The target is ureidoglycolate hydrolase from Eubacteriales.

Target sequence: MSDGRKYGKFTDLFLEIQPEKTEPNEWQAQPYGYFKGEEDIPNSGYRMGFQVIKAPVVYEKEPHFHREEQYYIFLDHKLPDTFGFDAEIEFFMGEDPDDMEKIVITKPTVIRVPANMWHGPVNFKRVGRPVFLEDPLFAGRAGSIKRRFDADGKAYYIFDGGEN

Starting minibinder sequence: DIDEAILEIINRLLRGRDGDDEDKKMAKEIFKDVKTDEDLLIKFAEEGDFSDDDLEEILDDKELRKLLIQEFRKFMKKSE

Predicted structure:
């Protein structure tokens, strides 16, 4: 007999992405989605946001890194041209948060961010057409390492266990 | 918490690089005999006061070892 669940005996391997909202804003199309890795499907090896950026914004303002690798995928899914792109994005990355490279993106692009590499901000400088952003992090749970400065101006690292 | 323990050691390296004279003296003394990447990992295990389970996890984590080595090399360059 069927167990009556929507995807049968494999239901625990499926996630129907639930729409999420925050306060309305000028840059994020809402609702948006997240796959939260192990929180959504046990033993998952990654987590990823499904976001659409519809106006200029400085996304992920603080430089950070993960102990895991992450990808950034920038696409424009507007038919009929599935590879069209009408945006300018400045992506910062490097081995030293005080000496990062600025990379300008004007075409559909995948970026591999190796483990332990600093990255951010992601500056959506111009958005002529909305950009579909997917940012898989190959970790089961959220978290990043960020730099802080104490009262004497000396750097230290913290673990920020919040969402990306 | 293994993440916090790891960051405490990395932050000790950062203070040895960017701290006051006493911070720098302490870090130089702690790491004075470290000459190779393997020496660093041994010193890290000694200074970290990790449980056996935590230490095994750390030593099996290639990316964590790379992070520790990377931060140590930055410390050594600044200390020259």

Every structure and change in binding described here is predicted, not measured.

The first candidate carries Ile10→Asp, in helix 1 of the binder. When it is modeled, the complex is destabilized. Ile10 rests against the target's Tyr157, whereas the aspartate variant cannot be placed reliably on the target. A charged carboxylate is probably a poor substitute for hydrocarbon beside this aromatic ring. The starting design stays.

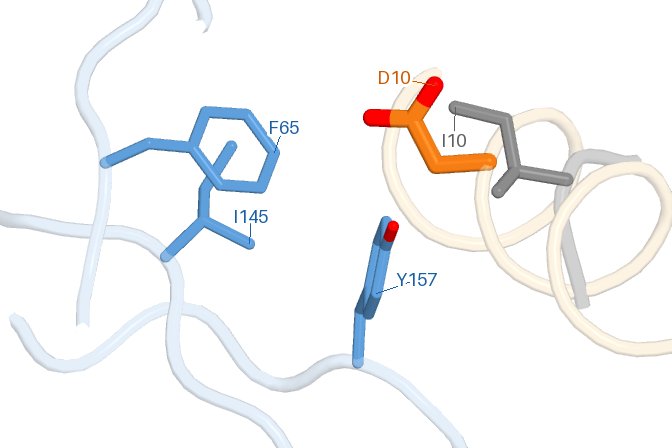
Ile10→Asp near Phe65, Ile145 and Tyr157, with the old side chain gray, the new one orange and target residues blue. The close-ups each come from a single predicted structure, whose polar contacts are dashed; the description keeps to bonds found in a majority of the models.

Asn11→Val, one position along, is predicted to be affinity-reducing. Asn11 touches the target's Tyr156 and hydrogen-bonds to the backbone of Tyr157. Valine's side chain cannot make that bond, which may explain why no convincing binding mode emerges. Asparagine is retained.

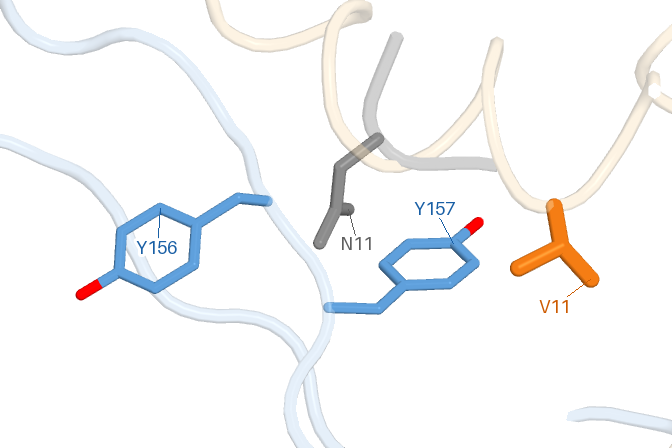
Asn11→Val, overlaid on the earlier design's pose, beside target Tyr156 and Tyr157.

Asn11→Ser is evaluated next, and the computed call is unfavorable. Again the binder's placement is uncertain. Serine is polar but shorter than asparagine, so polarity alone seems insufficient: the amide's reach and geometry probably matter for meeting the target backbone.

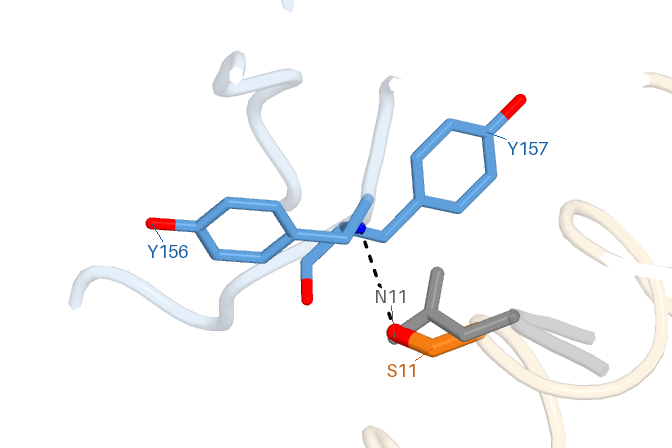
Asn11→Ser beside target Tyr156 and Tyr157.

Introducing Leu7→Val into helix 1 increases predicted affinity. Both side chains contact the target's Ile145, Tyr157, Ile158 and Phe159. Nearby, binder Asn11 gains packing against Tyr157, while binder Leu14 loses Tyr156. The smaller hydrophobic residue may let the helix settle more comfortably on these strands. This becomes the best design so far.

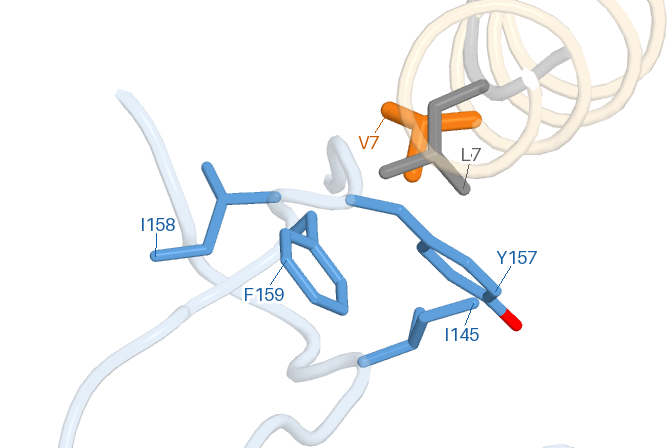
Leu7→Val among target Ile145, Tyr157, Ile158 and Phe159.

Carrying Ile10→Leu, the binder is expected to bind better than the best design so far. Leucine keeps the contact with target Tyr157 and also reaches Phe65, perhaps because it branches farther from the backbone. Binder Ile6 and Leu64 pick up target Ile145 and Asn116, respectively, although binder Asn11 leaves Tyr156 and binder Glu63 loses a backbone hydrogen bond to Asn116. The mutation is kept.

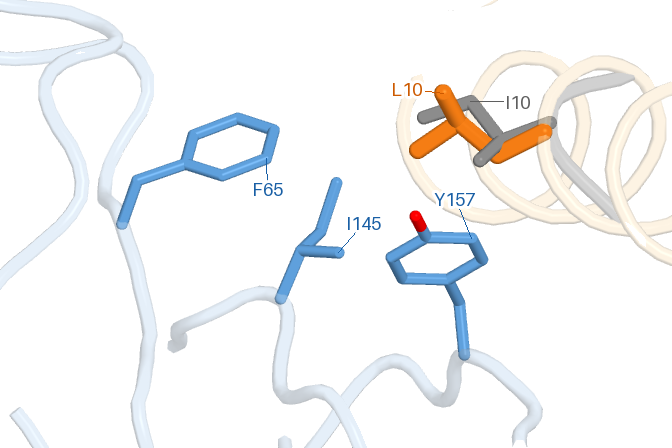
Ile10→Leu with target Phe65, Ile145 and Tyr157.

When Glu71→Met is modeled in helix 5, the complex is essentially unaffected. Glutamate hydrogen-bonds to the target's Tyr157, while methionine lies against that ring and Trp118. The new nonpolar contact may roughly repay the lost bond. The candidate is not carried forward.

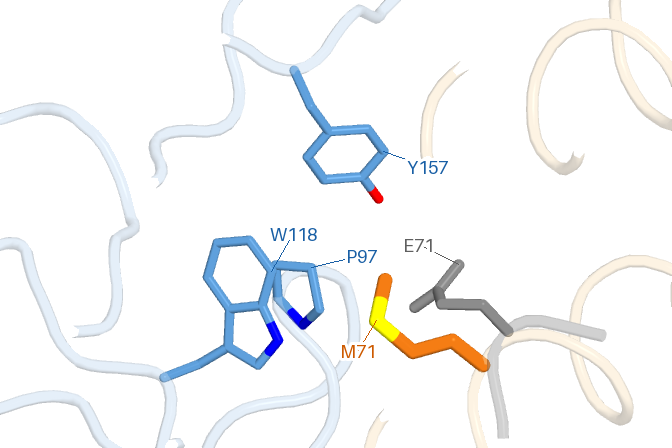
Glu71→Met with target Pro97, Trp118 and Tyr157.

The prediction for Val7→Met is reduced affinity. Methionine still touches target Ile145, Ile158 and Phe159, but not Tyr157. The binder's Ile6 and Leu10 lose packing, and its Glu57 loses a salt bridge to target Arg67, despite gains at binder Asp20 and Glu63. A longer side chain plausibly shifts the helix, so valine stays.

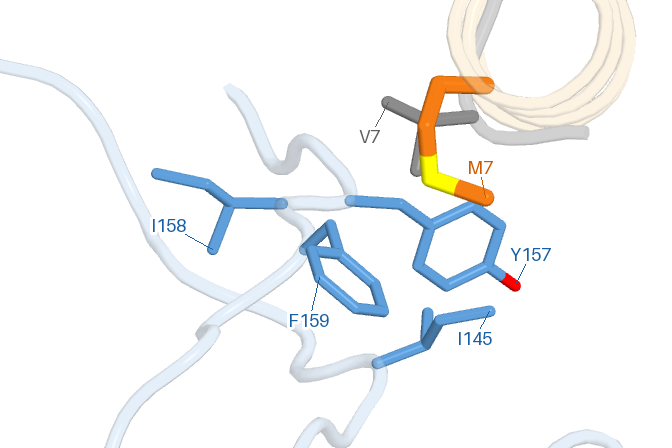
Val7→Met among target Ile145, Tyr157, Ile158 and Phe159.

For Asp3→Tyr, near the start of helix 1, the computed call is neutral. Aspartate touches target Phe159, and tyrosine adds Arg67 and Ile145. Binder Asp61 also pairs with target Arg67, and binder Leu67 meets Trp118. Extra contacts need not mean better predicted binding, and Asp3 remains.

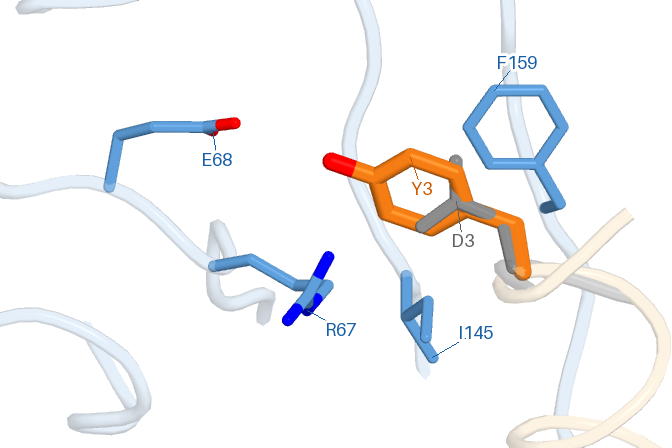
Asp3→Tyr with target Arg67, Glu68, Ile145 and Phe159.

Introducing Lys66→Gln into helix 5 leaves predicted affinity about the same. Lysine's salt bridge to target Glu95 disappears, and glutamine finds no lasting partner. Binder Asp3 gains a bridge to target Arg141, while binder Leu10 loses Phe65. The original bridge may contribute little, or its loss may be offset. Lysine stays.

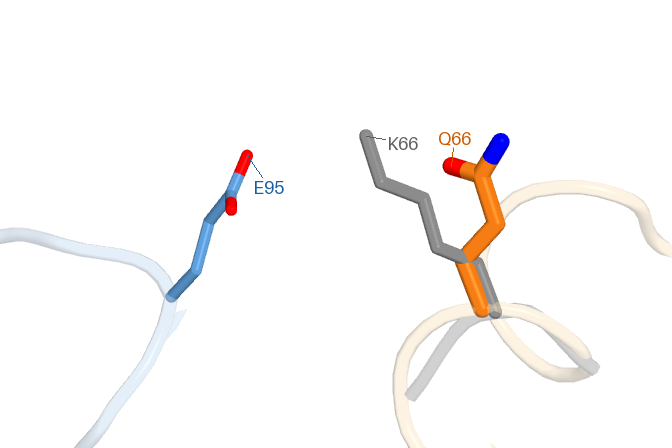
Lys66→Gln beside target Glu95.

With Glu71→Ala, modeled binding is about level with the best design so far. Alanine gives up the hydrogen bond to target Tyr157, while binder Lys74 gains a salt bridge to target Asp98. As with methionine, the result suggests that glutamate offers little net benefit here. The mutation is not adopted.

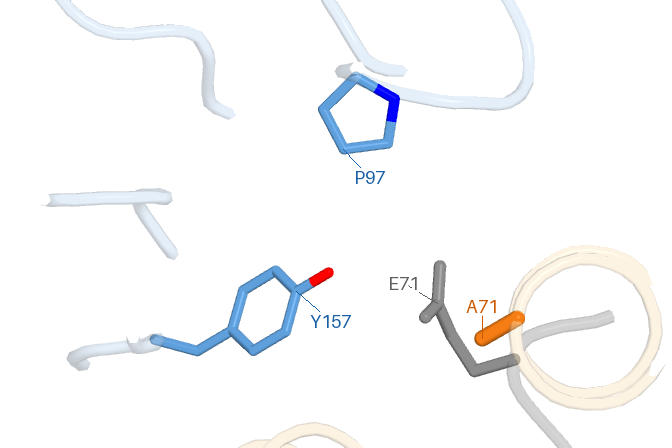
Glu71→Ala near target Pro97 and Tyr157.

When Glu63→Ser is modeled in helix 5, the complex is greatly stabilized. Glutamate only grazes Ala115 and Asn116 in a target loop, whereas serine sits against Asn116 and hydrogen-bonds to it. A short, neutral hydroxyl group probably fits where a long, charged side chain cannot pair usefully. The gain comes even though binder Glu71 now lies near the like-charged target Asp96. Ser63 is carried forward.

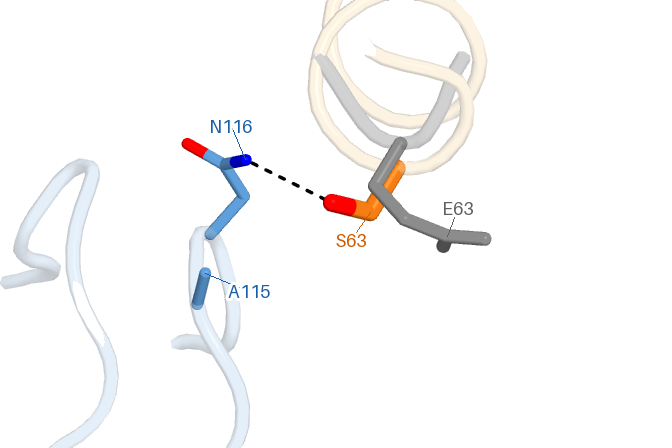
Glu63→Ser beside target Ala115 and Asn116.

Leu14→Ala, in helix 1, is predicted to be affinity-neutral. Leucine covers target Ala155, Tyr156 and Tyr157, while alanine merely brushes Ala155 and Tyr157. This packing appears dispensable, but removing it brings no advantage, so leucine stays.

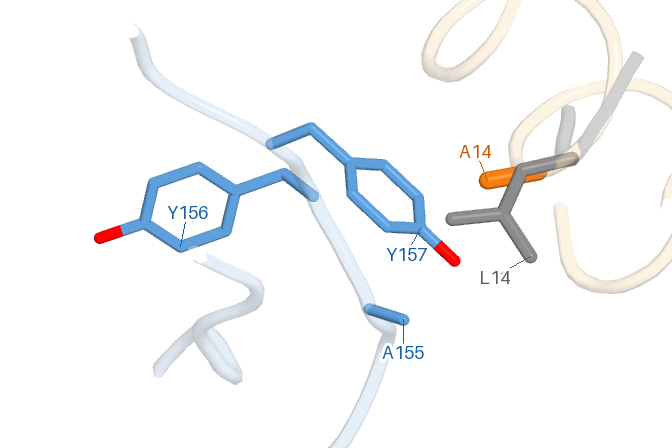
Leu14→Ala with target Ala155, Tyr156 and Tyr157.

Leu67→Met, in helix 5, is evaluated, and the modeled effect is neutral. Leucine contacts target Phe65, Asn116 and Trp118. Methionine keeps only Phe65, and binder Ile2 loses target Arg67. Another hydrophobic side chain seems tolerable in this setting, but it is not adopted.

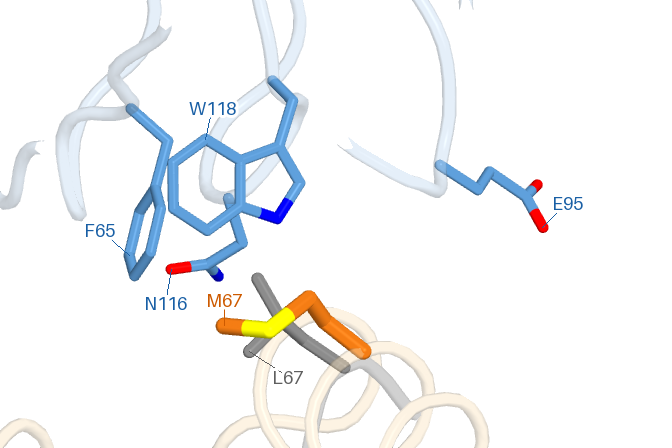
Leu67→Met with target Phe65, Glu95, Asn116 and Trp118.

Introducing Leu13→Phe into helix 1 decreases predicted affinity. Neither side chain consistently touches the target, and the only new contact is between binder Glu71 and target Pro97. The contacts do not explain the loss, and the candidate is dropped.

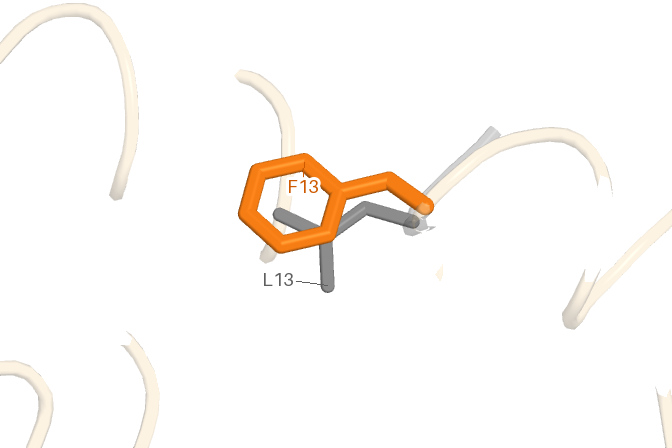
Leu13→Phe, with no target residue close enough to draw.

Carrying Glu47→Val + Glu71→Met, the binder improves in predicted binding over the best design so far. Position 47, in helix 3, has no lasting target contact before or after. Met71 trades the hydrogen bond to target Tyr157 for packing against Pro97, Trp118 and Tyr157, and removes a negative charge near Asp96. Binder Lys74 and Phe75 gain contacts with Asp96 and Tyr157, respectively, while binder Val7 loses Tyr157. Relief of repulsion may help, but Glu71→Met alone is neutral in an earlier design, so neither mutation can take sole credit. Both are kept.

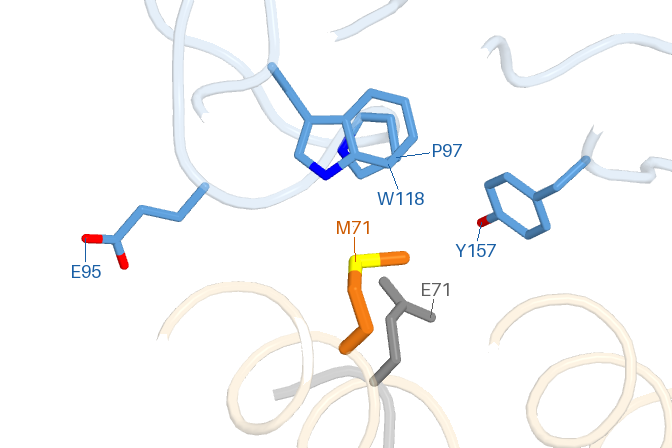
Glu71→Met with target Glu95, Pro97, Trp118 and Tyr157.

When Leu67→Met + Gln70→Arg is modeled in helix 5, the complex is destabilized. Methionine retains target Phe65 but loses Asn116. Arginine replaces glutamine's hydrogen bond to target Glu95 with salt bridges to Glu95 and Asp99. Although binder Arg17 gains a bridge to target Asp98, the binder's Lys66 and Lys74 lose theirs to Glu95 and Asp98, and its Phe75 leaves Tyr157. The new charge pairs may simply displace existing ones. Neither mutation is kept.

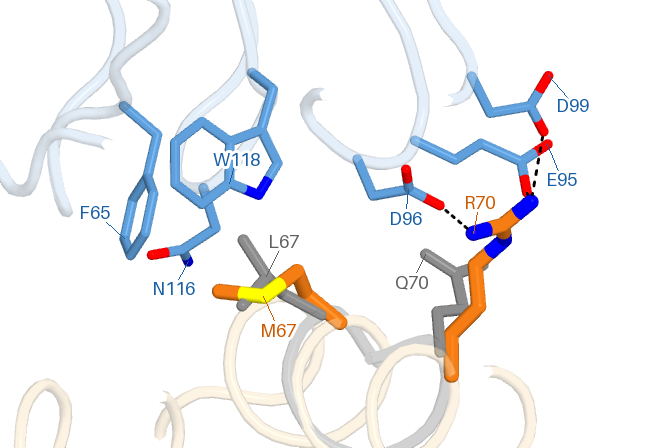
Leu67→Met + Gln70→Arg with target Phe65, Glu95, Asp96, Asp99, Asn116 and Trp118.

Leu67→Met alone, made on the best design so far, is predicted to be affinity-reducing. It keeps target Phe65 and exchanges Asn116 for Trp118. The binder's Lys66, Lys74 and Phe75 lose the same contacts as in the preceding candidate, so those losses do not require Arg70. New bridges from binder Arg17 and Lys74 to target Asp98 and Asp99 apparently fail to compensate. Since this mutation is neutral earlier, its cost probably depends on its surroundings, perhaps the neighboring Met71. Leucine stays.

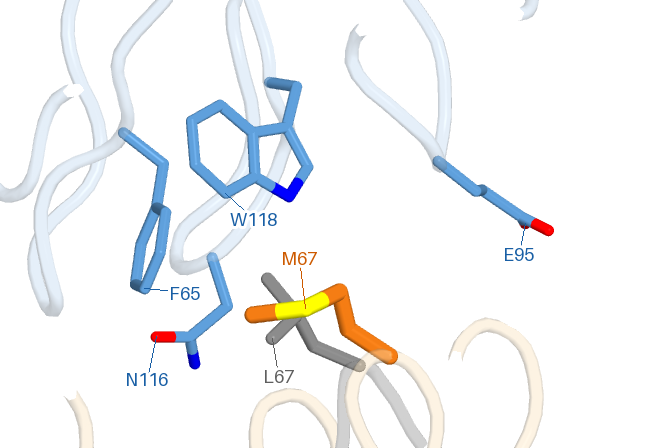
Leu67→Met near target Phe65, Glu95, Asn116 and Trp118.

The best design overall carries Leu7→Val + Ile10→Leu + Glu47→Val + Glu63→Ser + Glu71→Met. It is predicted to bind far better than the starting design, with a confidently modeled interface.

Final sequence: DIDEAIVEILNRLLRGRDGDDEDKKMAKEIFKDVKTDEDLLIKFAEVGDFSDDDLEEILDDKSLRKLLIQMFRKFMKKSE

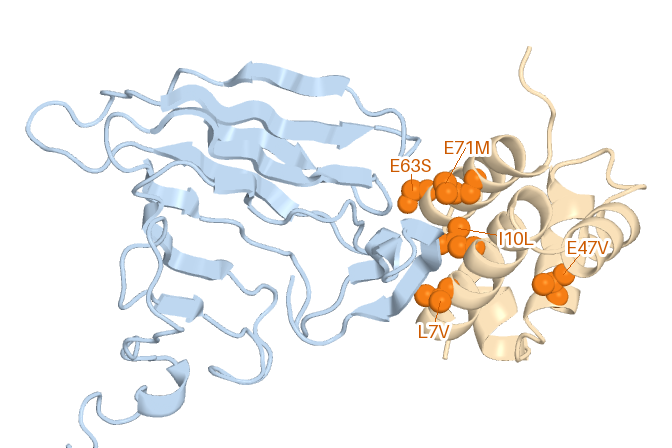
The final complex, with the target pale blue, the binder pale orange and the mutated side chains as orange spheres.

For this target, the predictions favor an interface carried by binder helices 1 and 5. Against the target strands bearing Ile145 and Tyr157 to Phe159, helix 1 does best with a compact hydrophobic valine at position 7, leucine at 10, and asparagine at 11 to bond with the backbone. In helix 5, a small polar serine at 63, facing target Asn116, gives the largest predicted gain. Leucine suits position 67 beside target Phe65, and methionine at 71, favored in combination with Val47, lies against target Pro97, Trp118 and Tyr157. Binder Lys66, Gln70 and Lys74 meet the target's acidic loop, though position 66, like 3 and 14, tolerates the substitution tried.

The predictions argue against aspartate at binder position 10, valine or serine at 11, a long side chain at 7, phenylalanine at 13, and methionine at 67 once Val47 and Met71 are present, with or without Arg70. Overall, they favor side chains of the right size and chemistry over those that merely add contacts.